Design review of a minibinder against ribosomal protein uL22

The binder covered a mostly helical surface of large ribosomal subunit protein uL22, where a hydrophobic helix end ran into a loop with exposed backbone groups, bordered by charged side chains. All structures and binding outcomes here were computed, and none was measured in an assay.

Target sequence: MTKLDTTAEVKAIARYVRMSPLKVRRVLDQIRGRSYREALIILEFMPYKACEPVLKVLRSAVANAEHNEGLEPADLVVSQAFADGGPSLRRFRPRAQGRAYQIRKPTCHITVAVAPALADN

Starting binder, 73 residues: PSLMEELFEIIDELAEEFPGSEAAQRRDEVKRKIRAYRENGFRDEAEFQRILAELKRIWEEELEELREEAANQ

Binder helices 2 and 3 lay across target I41, F45, M46, P47 and Y48, with salt bridges to target R26, R34, R37, E38 and E44. Each variant was made from the best design so far, called the template.

1. A23Q replaced a helix 2 alanine that rested on target P47. The variant was predicted to bind worse. It could not be placed reliably on the target, possibly because glutamine needed more room than the proline left.

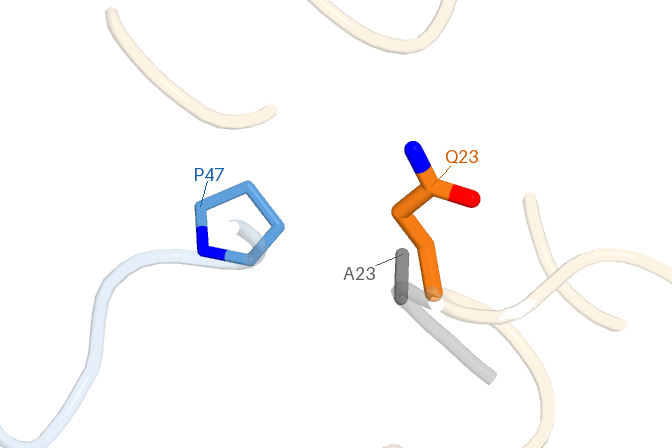
A23Q beside target P47, with the old side chain gray, the new one orange and the target blue. Only one of the repeated predictions is pictured each time, with dashes for its possible hydrogen bonds; the discussion ignores those that don't recur across predictions.

2. A23W/L55Y changed the same alanine and a helix 3 leucine that touched target F45. Predicted affinity fell sharply. No trustworthy complex emerged, and either aromatic ring could have crowded the interface.

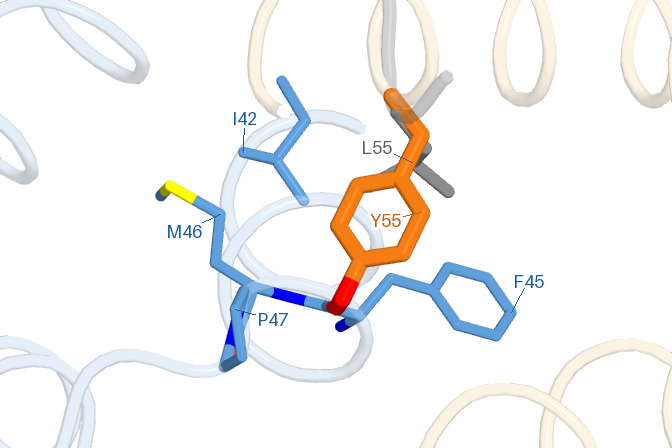
L55Y with target I42, F45, M46 and P47.

3. E22L/A23P altered the alanine on target P47 and a glutamate that lay against target K49 and hydrogen-bonded to its backbone. The pair was predicted to diminish binding greatly. The binding geometry was uncertain, but leucine cannot make that side-chain bond, and proline may have disturbed helix 2.

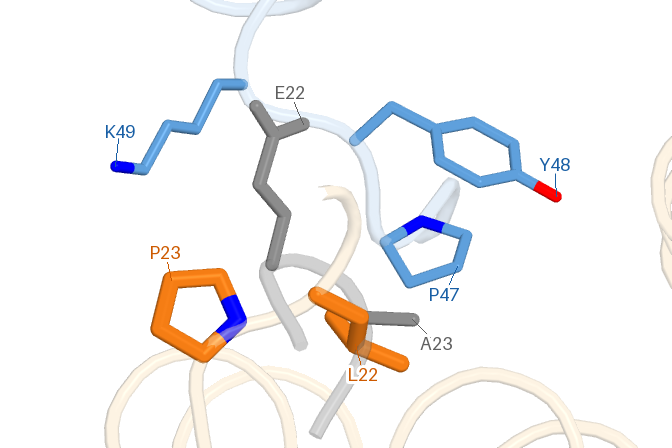
E22L/A23P with target P47, Y48 and K49.

4. Q49D changed a helix 3 glutamine that had no lasting contact with the target. Predicted affinity was about the same, and the edit was not kept. Aspartate also stayed out of the interface, which probably explained the tolerance.

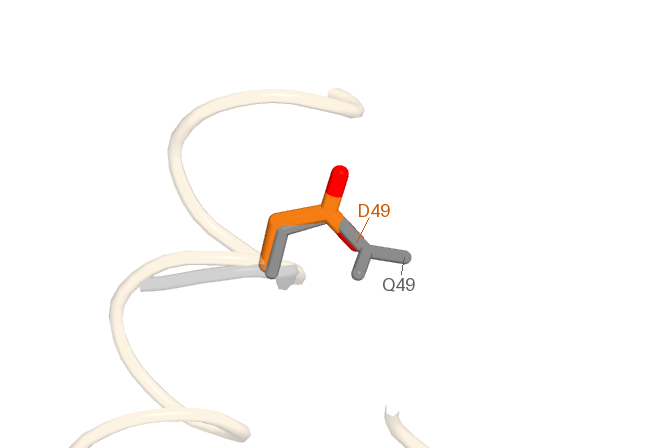
Q49D, with no target residue near enough to draw.

5. E65S replaced a glutamate that formed a salt bridge with target R26. Predicted binding hardly moved, so the template stood. Serine made no steady contact, suggesting that the bridge was dispensable, perhaps because binder E62 paired with the same arginine.

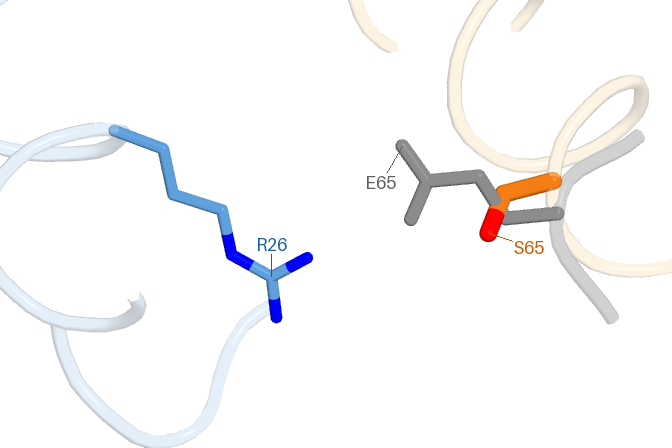
E65S beside target R26.

6. F42D/L55V changed a loop phenylalanine that grazed target R37 and the leucine on target F45. The variant was predicted to bind far worse. Its placement was unreliable, and the loss of hydrophobic bulk at either position could have been responsible.

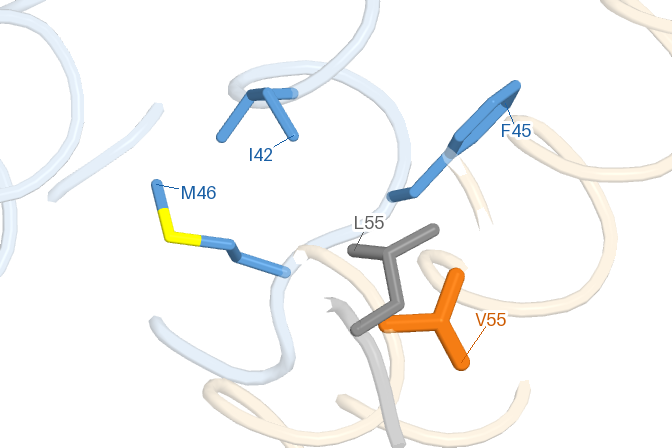
L55V laid onto the template's pose, with target I42, F45 and M46.

7. L55N exchanged the leucine on target F45 for a polar residue of similar size. It was predicted to boost binding greatly, and this variant became the template. Asparagine still touched F45 and added a hydrogen bond to the backbone of target M46. Binder E47 and I51 gained contact with target E38, and I51 with target F45, while binder R26 lost its bond to the target E44 backbone. The amide probably helped by satisfying a backbone group that leucine could only cover.

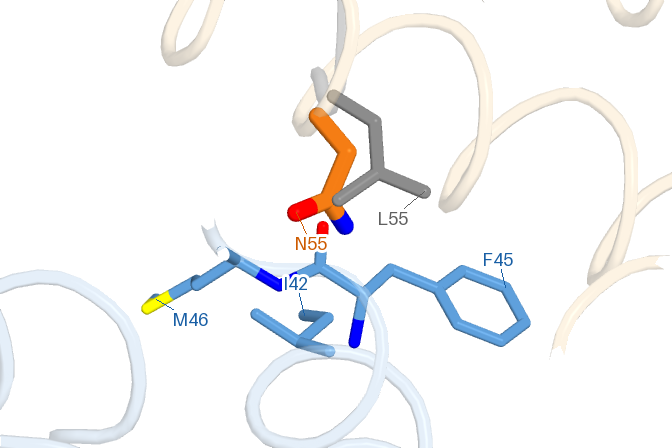
L55N with target I42, F45 and M46.

8. R26T/R57N replaced binder R26, which bonded to the target M46 backbone and lay against P47 and Y48, and binder R57, which hydrogen-bonded to target Q30. Predicted affinity fell steeply. Threonine reached only target P47, asparagine had no stable partner, and binder A23 lost its hold on P47. The shorter side chains apparently lacked the necessary reach, though their effects could not be separated.

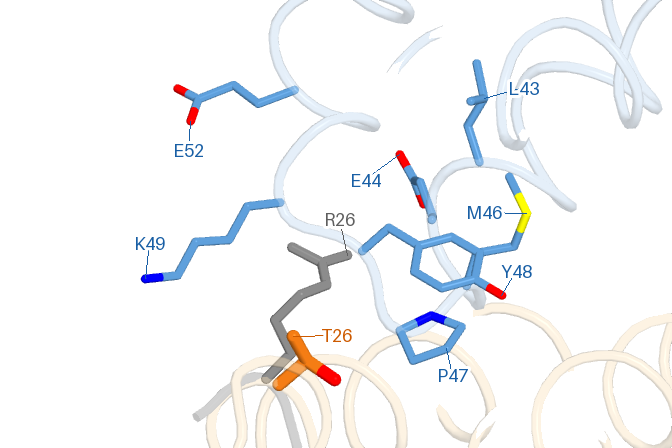
R26T with nearby target residues, including M46, P47, Y48 and E52.

9. I58H/W59F changed neighbours that both covered target M46 and P47. The isoleucine also touched target Q30 and Y48, and the tryptophan bonded to the target F45 backbone. Much worse binding was predicted, with no dependable pose. Phenylalanine lacks tryptophan's hydrogen-bond donor and histidine is more polar than isoleucine, so either edit may have hurt.

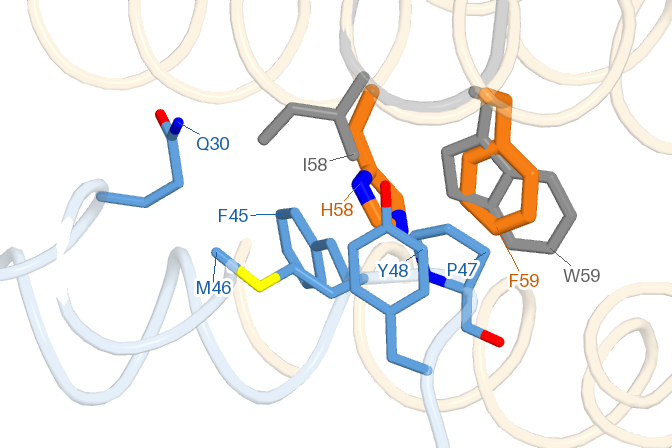
I58H/W59F laid onto the template's pose, with target Q30, F45, M46, P47 and Y48.

10. Q25W replaced a helix 2 glutamine that made no steady target contact. The edit was predicted to diminish binding. Tryptophan found no partner either, and binder E47 stopped touching target E38, but the contacts did not clearly explain the result.

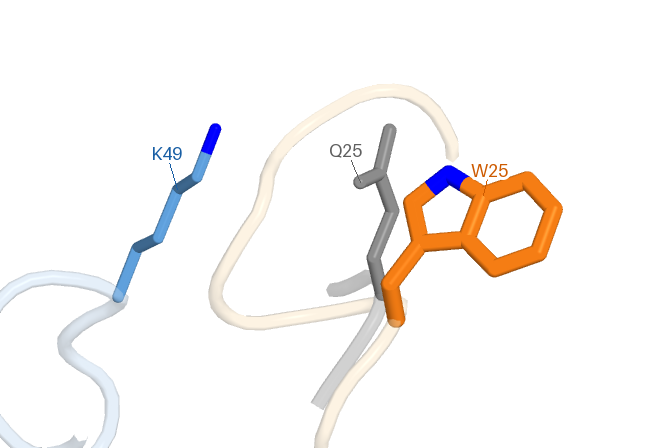
Q25W near target K49.

11. I51V shortened a helix 3 isoleucine nestled among target E38, I41, I42 and F45. Predicted affinity stayed roughly level, and the template was retained. Valine kept all of these except E38, while binder E54 gained packing against target R34 and binder I58 lost target M46. The remaining hydrophobic contacts seemed sufficient.

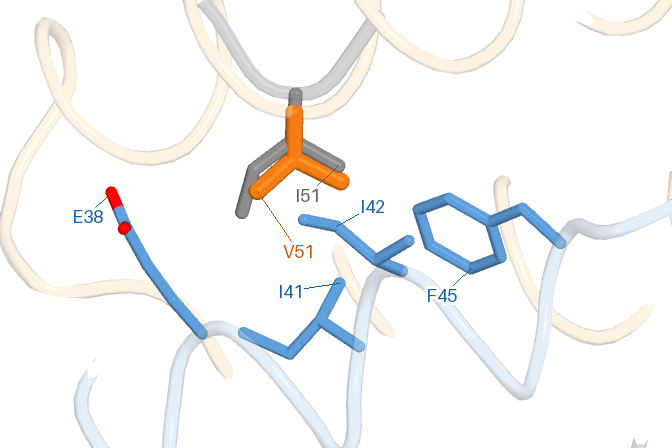
I51V with target E38, I41, I42 and F45.

12. R43W changed a loop arginine that only brushed target R37. The variant was predicted to bind about as well and was not adopted. Tryptophan made equally slight contact, so this position probably contributed little.

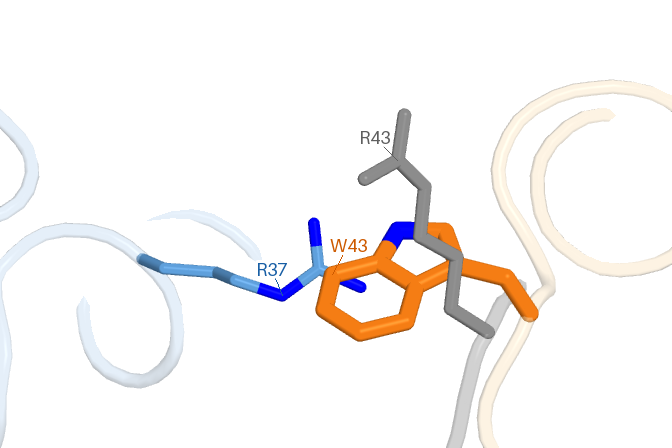
R43W near target R37.

13. F48E/E62W replaced a phenylalanine on target F45 and a glutamate that paired with target R26 and touched target Y48. A large fall in affinity was predicted. The new glutamate left the interface, and tryptophan lay on target P47 and Y48 without the salt bridge. Binder R26 lost its backbone bond, packing on target E38 was lost, and binder R57 approached the like-charged target R34. Losing either the aromatic contact or the charge pair could have unsettled the fit.

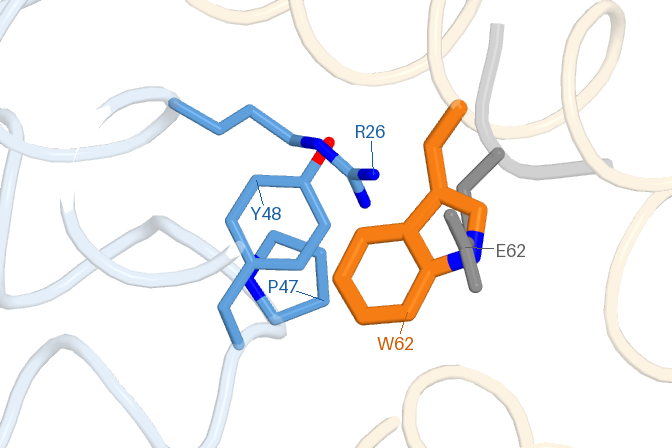
E62W with target R26, P47 and Y48.

14. A23F/F42Y changed the alanine on target P47 and the loop phenylalanine, which touched target I41 in this template. The pair was predicted to bind far worse. Its position on the target was unresolved. Crowding at binder position 23 would fit the earlier variants, although tyrosine could not be cleared.

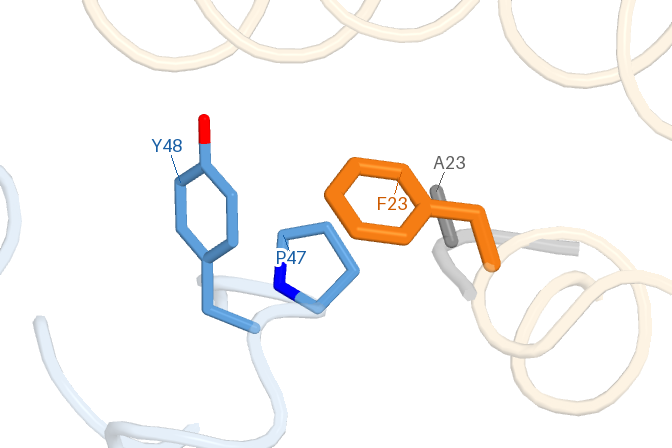
A23F with target P47 and Y48.

15. I51W enlarged the isoleucine that met target E38, I41, I42 and F45. This was predicted to diminish binding severely. No reliable complex was obtained, and since valine had been tolerated, the site was probably too tight for an indole ring.

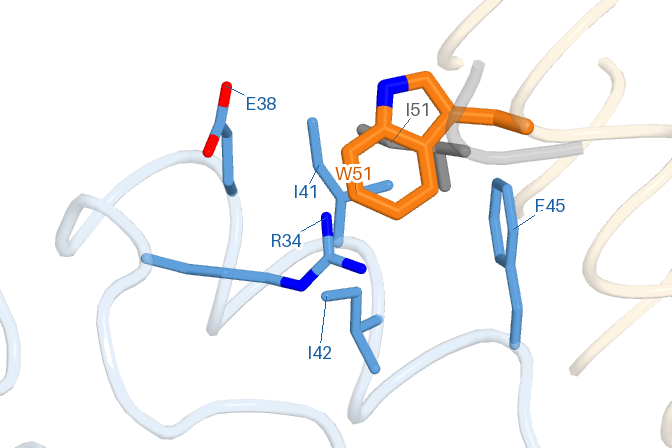
I51W with target R34, E38, I41, I42 and F45.

16. E54H/E60R replaced two helix 3 glutamates, the first salt-bridged to target R34 and the second without a steady target partner. Predicted affinity rose, and both edits entered the template. Histidine hydrogen-bonded to target Q30 and rested on target I42, arginine stayed unengaged, and binder E47 lost its packing on target E38. Histidine's mix of polar and ring contacts was a plausible cause, but neither edit was tried alone and both made the binder less negative.

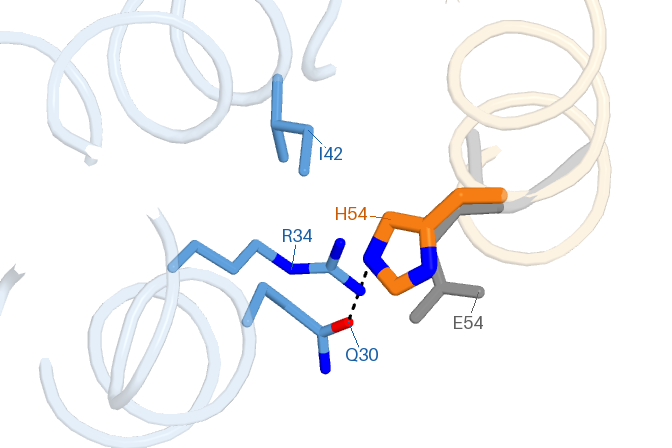
E54H with target Q30, R34 and I42.

17. F42Y/N55F changed the loop phenylalanine, now without a steady contact, and the asparagine, which touched target F45 and now bonded to the backbones of target I42 and F45. Predicted affinity fell by a wide margin. Tyrosine skimmed target R37, and phenylalanine pressed against target I42, F45 and M46 without hydrogen bonds. Binder E22 lost its bond to target K49, binder R26 its bridge to target E52, and binder H54 its contact with target I42. Although the edits were not separated, the result fitted a preference for a compact polar residue at position 55.

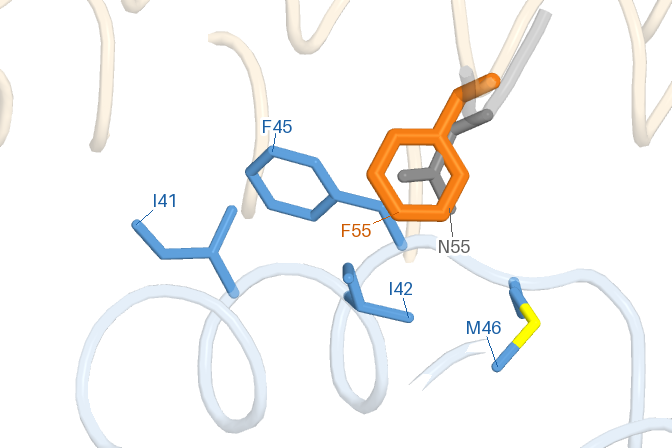
N55F with target I41, I42, F45 and M46.

The best design was variant 16, which carried E54H/L55N/E60R. It was predicted to bind far better than the start, and its interface was modelled with confidence.

Final binder: PSLMEELFEIIDELAEEFPGSEAAQRRDEVKRKIRAYRENGFRDEAEFQRILAHNKRIWREELEELREEAANQ

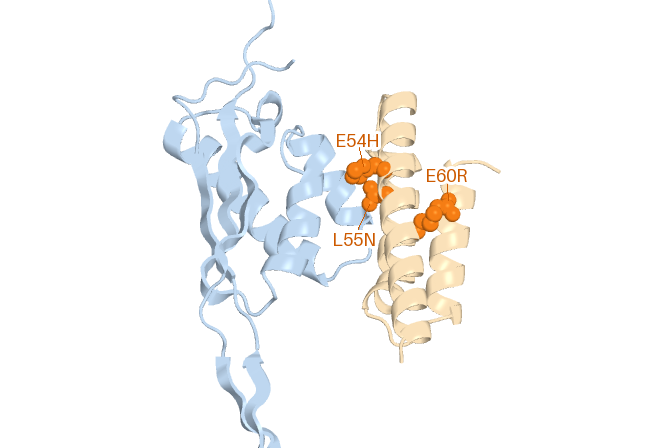
The final complex, with the target pale blue, the binder pale orange and the side chains that differ from the start as orange spheres.

The predictions favored a binder that covered the hydrophobic patch around target F45 and P47 while hydrogen-bonding to the nearby backbone. The clearest preference was for asparagine at binder position 55. Alanine suited position 23, isoleucine or valine suited 51, and H54 with R60 was favored as a pair. Binder R26 and W59 supplied backbone bonds, F48 and I58 hydrophobic cover, and E62 a salt bridge. All appeared worth keeping, though each was changed only alongside another edit.

Binder positions 43, 49 and 65 tolerated the edits tried. The predictions argued against larger side chains at 23, tryptophan at 25 or 51, and trading backbone hydrogen bonds for hydrophobic bulk.